Review of antibody Fv variants against the deaminase domain of tRNA(Ile)-lysidine synthase

The target was the CMP/dCMP-type deaminase domain of tRNA(Ile)-lysidine synthase from Thermus thermophilus.

Target sequence: PPEEAHMAEALAEAASAFREGEVPVGAVLVLPGRVLRAHNRVEGLRDPTAHAEMLLLREAGPEARGGRLYVTLEPCLMCHHALAQAGVEVVYGAENLKEGALTRFGLPTRARGGVRERECAKLLRDFFARL

Starting Fv: VH: QVQLVQSGAEVKKPGASVKVSCKGSGYIFTDGPMHWVRQAPGQRLEWIGEIYPESGVAYYNQKFKGRVTLTVDISASTAYMELSSLRSEDTAVYYCARVLIDKETGKRSGVWGQGTLVTVSS VL: DVVMTQSPLSLPVTPGEPASISCRSSQSLTNPLGANVLNWYLQKPGQSPQLLIYGASNRASGVPDRFSGSGSGTDFTLKISRVEAEDVGVYYCMQGLYEPRTFGQGTKVEIK

Here is the predicted structure of the unmutated complex.
């Protein structure tokens, strides 16, 4: 299925984040005729807002509108609002129990989770067990 | 068998540098970070930093700001910690360590090197 | 830095009896998946540390089931249901959620 394939691409980005010592969140933004990819770079860019979602929105600019974002972890409040402002539909993998806009804060959202959820969660779990 | 084998004990004078090696075997060297931890006599364990072998990216405890460099040689499956501008309070046993994950059960195991005593005295 | 505080710092025990060690962190250790990034290590005399418990409550490979961990957020406990002579050493908790990773002061467990 197409969304499983897009989440696999997001997982590949998350794996790159893992190898760089970043919280392993990856995302792809699917637009007409192109696919953009990013992963978390908070530590590398020394920017606490440098989440995968934010990087993709900055790259796409106004072309983001109407796109669909596949992200390995449920967006936090910051990213949720930015994605809504940009007019981007969201599909996520694992729930974000700590900071998730829907799961933690109950915000009404059209975002949908569960795509490759086990794989997405496993990568995060492995990251936080590094020592 | 999984092992981390460290270089031998060192005696250094204040102001010198030391480079401790940590050779891994029995696992995929690039599957996660290598950590460095030290323990001064009678003191608690203290995290120095970690390095991700595939990317070469390292993170450091700011306490050691500017004095520690972590590197790896992937072809030799060896990690290195270099500590410069040594002081007497740097006398400690230095350990490399990492976590391995059993692919079938998901259980974690810890692997630590045997430790390298670094003594800094005049 | 996140401060990890253990109690007691010294714990003399009689073989066969239970032991309990407390660890408190200055900040919550809960990660995005709801798990706690808190490990316990044992350093036996003259040896390197060894991992006992990860994620607050999961035993590492090869660790006997007399060791158990519990707790969440900021308060954690390691229990040994029946202490054996081989369990002597210094026990450390460590938080791995925030950099730098930080350890507690250690709890020295020894036979009375």
């Amino acid at each position: 299925p197409p969304e499983e394939a897009h989440m696999a691409e997001a997982l590949a980005e998350a794996a790159s984040a893992f190898r760089e010592g970043e919280v392993p969140v990856g995302a792809v933004l699917v637009l007409p005729g192109r696919v953009l990819r990013a992963h978390n770079r908070v530590e590398g860019l020394r920017d606490p807002t440098a989440h995968a979602e934010m990087l993709l929105l900055r790259e796409a600019g106004p072309e983001a509108r109407g796109g669909r974002l596949y992200v390995t972890l449920e967006p936090c409040l910051m990213c949720h609002h930015a994605l809504a402002q940009a007019g981007v539909e969201v599909v996520y993998g694992a729930e974000n129990l700590k900071e998730g806009a829907l799961t933690r804060f109950g915000l009404p959202t059209r975002a949908r989770g569960g795509v490759r959820e086990r794989e997405c969660a496993k990568l995060l779990r492995d990251f936080f067990a590094r020592l | 068998q999984v092992q981390l084998v460290q270089s031998g004990a060192e005696v250094k004078k204040p102001g010198a540098s030391v480079k401790v090696s940590c050779k891994g075997s029995g696992y995929i060297f690039t599957d996660g970070p290598m950590h460095w931890v030290r323990q001064a006599p009678g003191q608690r364990l203290e995290w120095i930093g970690e390095i991700y072998p595939e990317s070469g990216v390292a993170y450091y405890n700011q306490k050691f700001k500017g004095r520690v460099t972590l590197t790896v040689d992937i072809s030799a499956s060896t990690a290195y910690m270099e500590l410069s501008s040594l002081r007497s309070e740097d006398t400690a046993v230095y350990y490399c360590a990492r976590v391995l994950i059993d692919k079938e059960t998901g259980k974690r195991s810890g692997v630590w090197g045997q430790g390298t005593l670094v003594t800094v005295s005049s | 830095d996140v401060v990890m505080t253990q109690s007691p710092l010294s714990l003399p025990v009689t073989p066969g009896e239970p032991a309990s060690i407390s660890c408190r962190s200055s900040q919550s250790l809960t990660n995005p998946l709801g798990a706690n990034v808190l490990n316990w290590y044992l350093q036996k005399p003259g040896q390197s540390p060894q991992l006992l418990i990860y994620g607050a409550s999961n035993r590492a490979s090869g660790v006997p089931d007399r060791f158990s961990g519990s707790g969440s957020g900021t308060d954690f406990t390691l229990k040994i249901s029946r202490v054996e002579a081989e369990d002597v050493g210094v026990y450390y908790c460590m938080q791995g959620l925030y950099e730098p990773r930080t350890f507690g002061q250690g709890t020295k467990v020894e036979i009375k």

The site comprised the target's F18 to E22 stretch, nearby E43, a loop around L97 and K98, and the helix and tail running from A121 to L131. Binder residues are marked HC for the heavy chain or LC for the light chain, unmarked residues belong to the target, and numbering is sequential along each chain. All structures, and all gains, losses and neutral results, were computed rather than measured. Each candidate was built on the best design so far, called the parent, and compared with it.

1. The HC Y52W variant was predicted to lose much of its affinity. In the parent, this CDR-H2 tyrosine lay against R19, E20 and G21. The tryptophan variant could not be placed reliably on the target, so its contacts were unknown, though the larger ring may have fitted poorly. The edit was dropped.

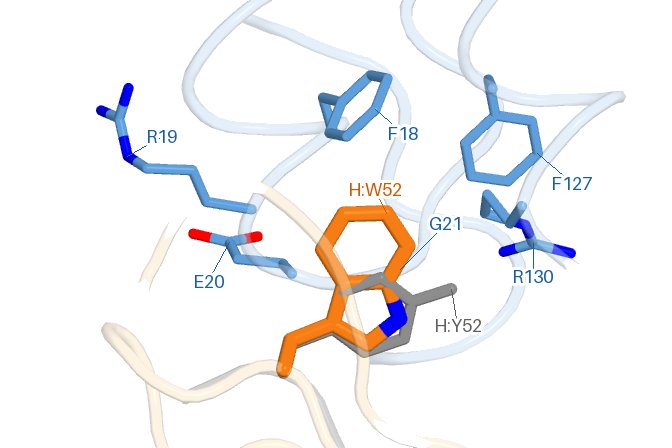
HC Y52W is overlaid on the parent's pose near target F18 to G21, F127 and R130, with the old side chain gray, the new one orange and the target residues blue. Here and below, any dashes link polar atoms that lie close in one sampled model; the discussion ignores those that don't recur across predictions.

2. For HC Y52L, the model expected binding to fall sharply. Again no dependable pose emerged, and the parent stayed. Since a larger aromatic and a smaller aliphatic residue both fared badly, the R19 to G21 surface probably suited the particular size, flat ring or hydroxyl of tyrosine.

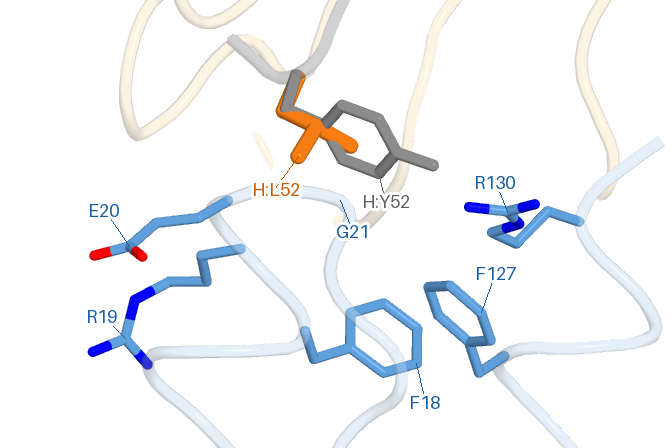
HC Y52L is overlaid on the parent's pose near target F18 to G21, F127 and R130.

3. The predicted binding outlook for LC A35E was strongly positive. The CDR-L1 alanine had made no consistent contact, whereas glutamate rested against R125 and formed a salt bridge with it. Pairing with this helix arginine plausibly drove the gain, although the pose also shifted. This candidate became the parent.

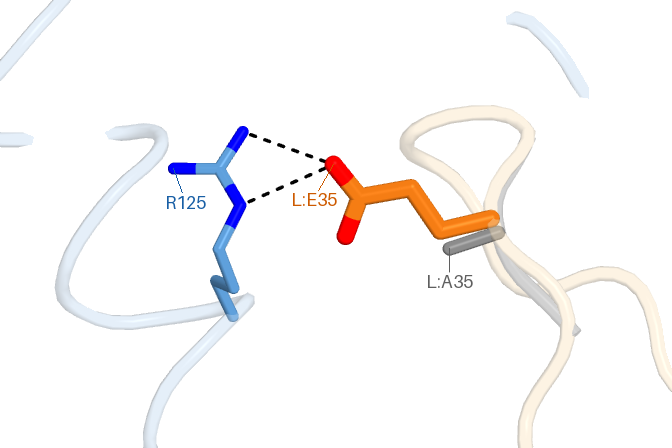
LC A35E is shown with target R125.

4. Under LC N31D with LC R101L, modelled affinity went up. LC position 31 touched F128 both before and after. In CDR-L3, LC R101 had contacted L131 while holding its positive charge near R130, and leucine packed against both without that repulsion. HC H35 gained contact with R130 as HC P33 and HC Y52 lost it, and HC V99 and HC I101 reached A129. Charge relief was a reasonable explanation, but neither edit was tried alone. Both were carried forward.

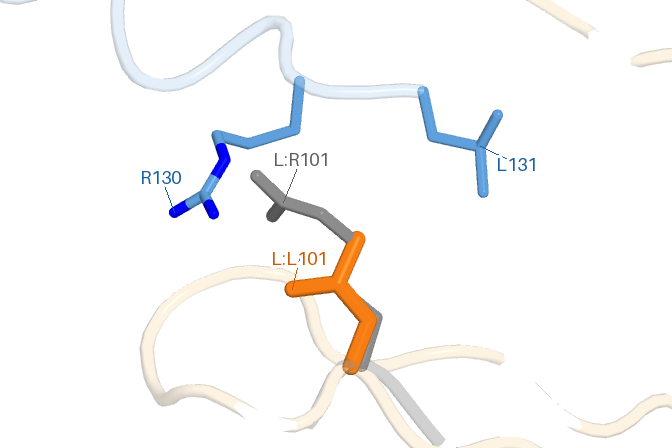
LC R101L is shown with target R130 and L131.

5. LC T30I was flagged as making little difference to predicted affinity. Threonine and isoleucine each only grazed K98, which suggested that this side chain mattered little. A hydrogen bond from HC H35 to the R130 backbone disappeared without evident cost. The parent was retained.

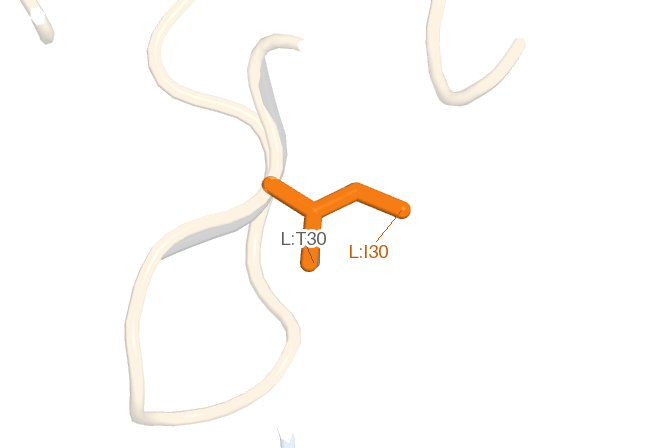
LC T30I is shown with no target residue near enough to draw.

6. The variant combining HC S55N and LC G96A lost a great deal of computed affinity. Asparagine preserved the serine's hydrogen bond to the R19 backbone but gave up its contact with E20. Alanine preserved the glycine's backbone hydrogen bond to R130. Elsewhere, HC packing on A129 and L131 thinned, while HC R108 gained a salt bridge with D126. Either larger side chain might have disturbed a close fit, and neither was kept.

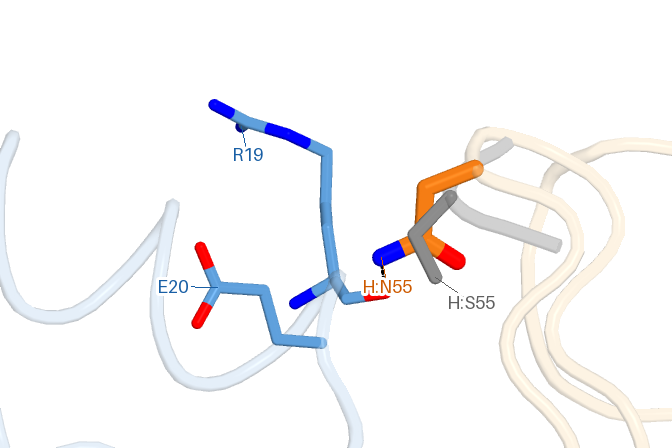
HC S55N is shown with target R19 and E20.

7. For HC L100F with LC L101P, the modelled outlook was strongly negative. Neither residue at HC position 100 engaged the target steadily. The LC proline still touched L131 but lacked the leucine's contact with R130. CDR-H3 lost packing on A129 and a hydrogen bond to the R125 backbone, though it gained a salt bridge with D126. The rigid proline or the bulky phenylalanine could have reshaped these loops, and the pair was dropped.

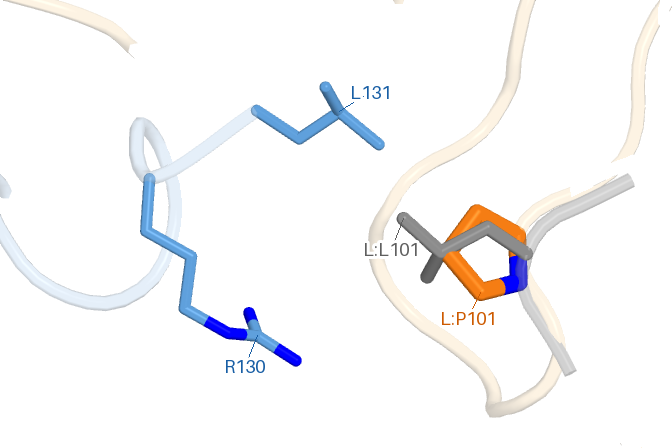
LC L101P is shown with target R130 and L131.

8. Under HC E54Y, predicted affinity held steady. Glutamate had both packed against R19 and formed a salt bridge with it, while tyrosine only packed. LC Y41 gained contact with L131, as HC H35 lost its hold on R130 and LC P32 left F128. The salt bridge appeared replaceable, perhaps because an aromatic ring can also lie favorably against arginine. The parent stayed.

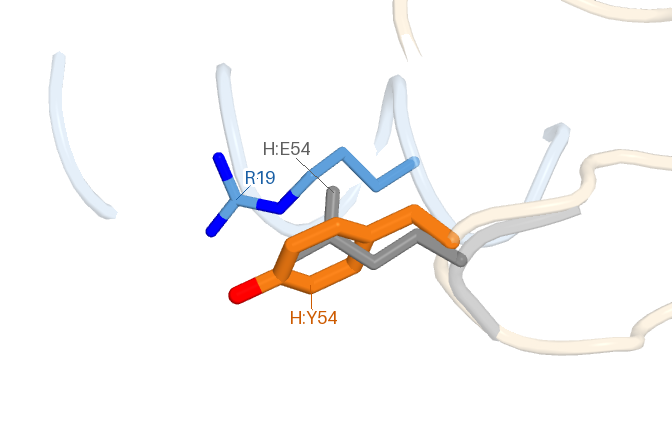
HC E54Y is shown with target R19.

9. LC E99R was flagged for a predicted affinity gain. The CDR-L3 glutamate had paired with R130 but sat close to the like charge of E43. Arginine reversed that arrangement, pairing with E43 while lying near R130, and added a hydrogen bond to the G21 backbone. LC Y41 also picked up packing on L131. These gains apparently outweighed the new repulsion and the loss of contacts from HC R108 to R125 and LC P32 to F128. This candidate became the parent.

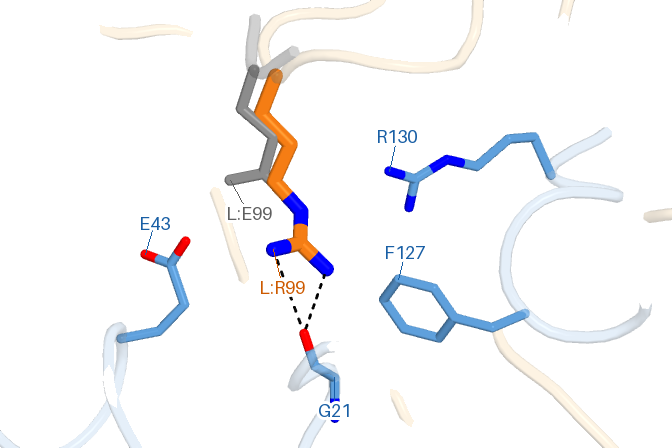
LC E99R is shown with target G21, E43, F127 and R130.

10. For HC E54D with LC Y98D, the model expected binding to hold. The shorter HC acid maintained both the packing and the salt bridge with R19. The LC aspartate lost the tyrosine's hydrogen bond to K98 and found no other partner, while LC P32 regained F128. The K98 bond seemed dispensable, unless the changes offset each other. Neither edit was adopted.

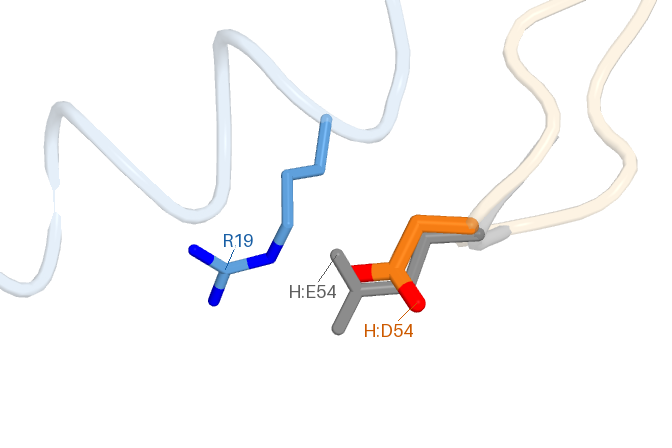
HC E54D is shown with target R19.

11. The computed binding outlook for HC Y59D was negative. Tyrosine had hydrogen-bonded to the E20 backbone and rested on G21 and E43. Aspartate did neither and placed a negative charge beside E43, so lost contact and repulsion probably both contributed. The tyrosine was kept.

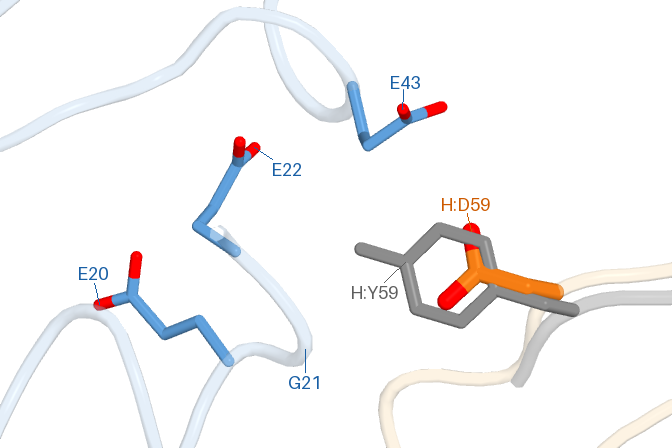
HC Y59D is shown with target E20, G21, E22 and E43.

12. Under LC G96W, modelled affinity went down steeply. Glycine had offered a backbone hydrogen bond to R130. Tryptophan instead spread across F127 to R130 and bonded to the F128 backbone. HC P33 and HC Y52 gained contact with R130, but HC H35, HC V99 and HC W112 lost packing on R130, A129 and L131, respectively. Despite its many contacts, the large ring may have displaced the target's tail. The edit was dropped.

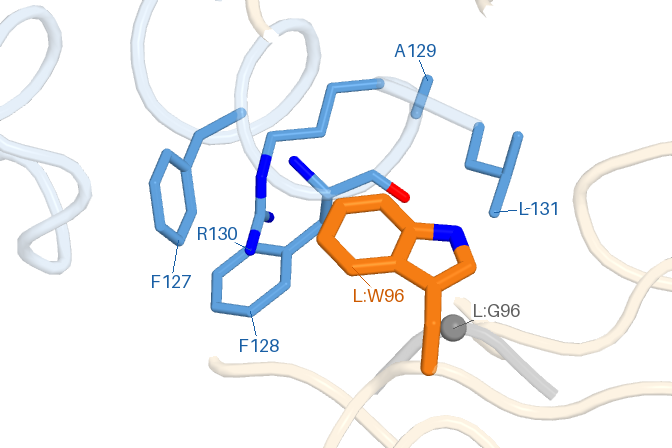
LC G96W is shown with target F127 to L131.

13. LC D31Q was flagged as neutral for predicted affinity. Glutamine lay against F128 just as aspartate had, suggesting that a negative charge was unnecessary there. Added contacts from LC P32 to K98 and F128, and from HC R108 to the R125 backbone, brought no clear benefit. The parent stayed.

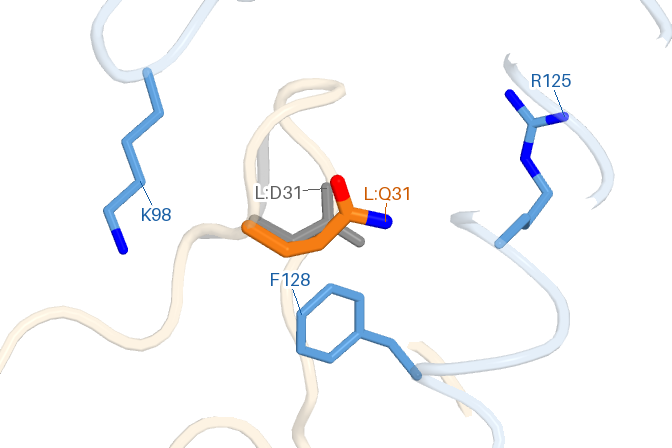
LC D31Q is shown with target K98, R125 and F128.

14. The variant carrying HC V99F and LC G96L was predicted to lose affinity. Phenylalanine retained the valine's contacts with R130 and L131 but not A129. Leucine exchanged the glycine's hydrogen bond to R130 for packing on A129 and L131. HC H35, HC W112 and LC Y41 lost packing on the tail, although other HC contacts formed with R130 and D126. Crowding was a plausible cause, but it could not be assigned to either edit, and both were dropped.

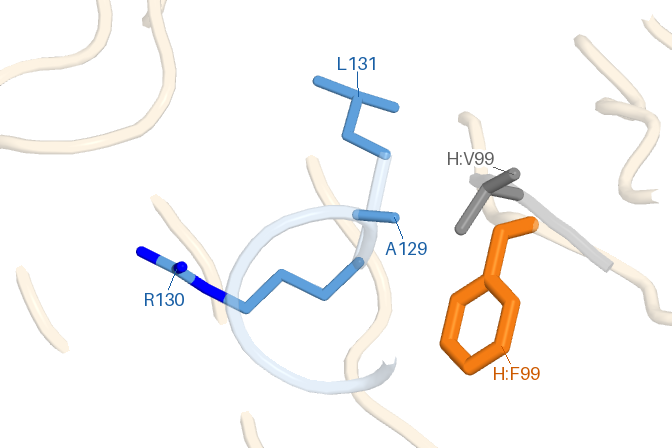
HC V99F is shown with target A129, R130 and L131.

The best design overall was candidate 9, which carried LC N31D, LC A35E, LC E99R and LC R101L with an unchanged HC. It was predicted to bind far better than the starting Fv, and its interface was modelled with confidence.

Final Fv: VH: QVQLVQSGAEVKKPGASVKVSCKGSGYIFTDGPMHWVRQAPGQRLEWIGEIYPESGVAYYNQKFKGRVTLTVDISASTAYMELSSLRSEDTAVYYCARVLIDKETGKRSGVWGQGTLVTVSS VL: DVVMTQSPLSLPVTPGEPASISCRSSQSLTDPLGENVLNWYLQKPGQSPQLLIYGASNRASGVPDRFSGSGSGTDFTLKISRVEAEDVGVYYCMQGLYRPLTFGQGTKVEIK

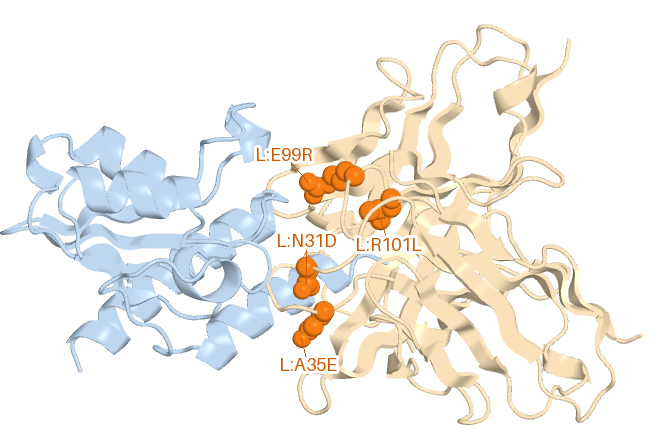
The final complex is shown with the target pale blue, the binder pale orange and the side chains that differ from the start as orange spheres.

The predictions favored LC side chains matched to the target's local charges. The clearest cases were an acid at LC 35 facing R125 and an arginine at LC 99 reaching E43 and G21. An uncharged leucine at LC 101 beside R130 was also favored, though only as part of a pair. On the R19 to G21 stretch, the preferred design kept tyrosines at HC 52 and HC 59, with serine at HC 55. Around the tail it kept glycine at LC 96 and valine at HC 99, apparently leaving room for HC H35, HC W112 and LC Y41 to meet L131.

LC 30, LC 31 and HC 54 tolerated the substitutions tried, as did LC 98 within a pair. The predictions disfavored tryptophan or leucine at HC 52 and acids near E43. Every candidate that enlarged LC 96 also fared worse, although only tryptophan was tested alone, and HC S55N, HC V99F, HC L100F and LC L101P appeared only in losing pairs. Overall, modelled binding benefited from complementary charges and an uncrowded fit around R130 and L131.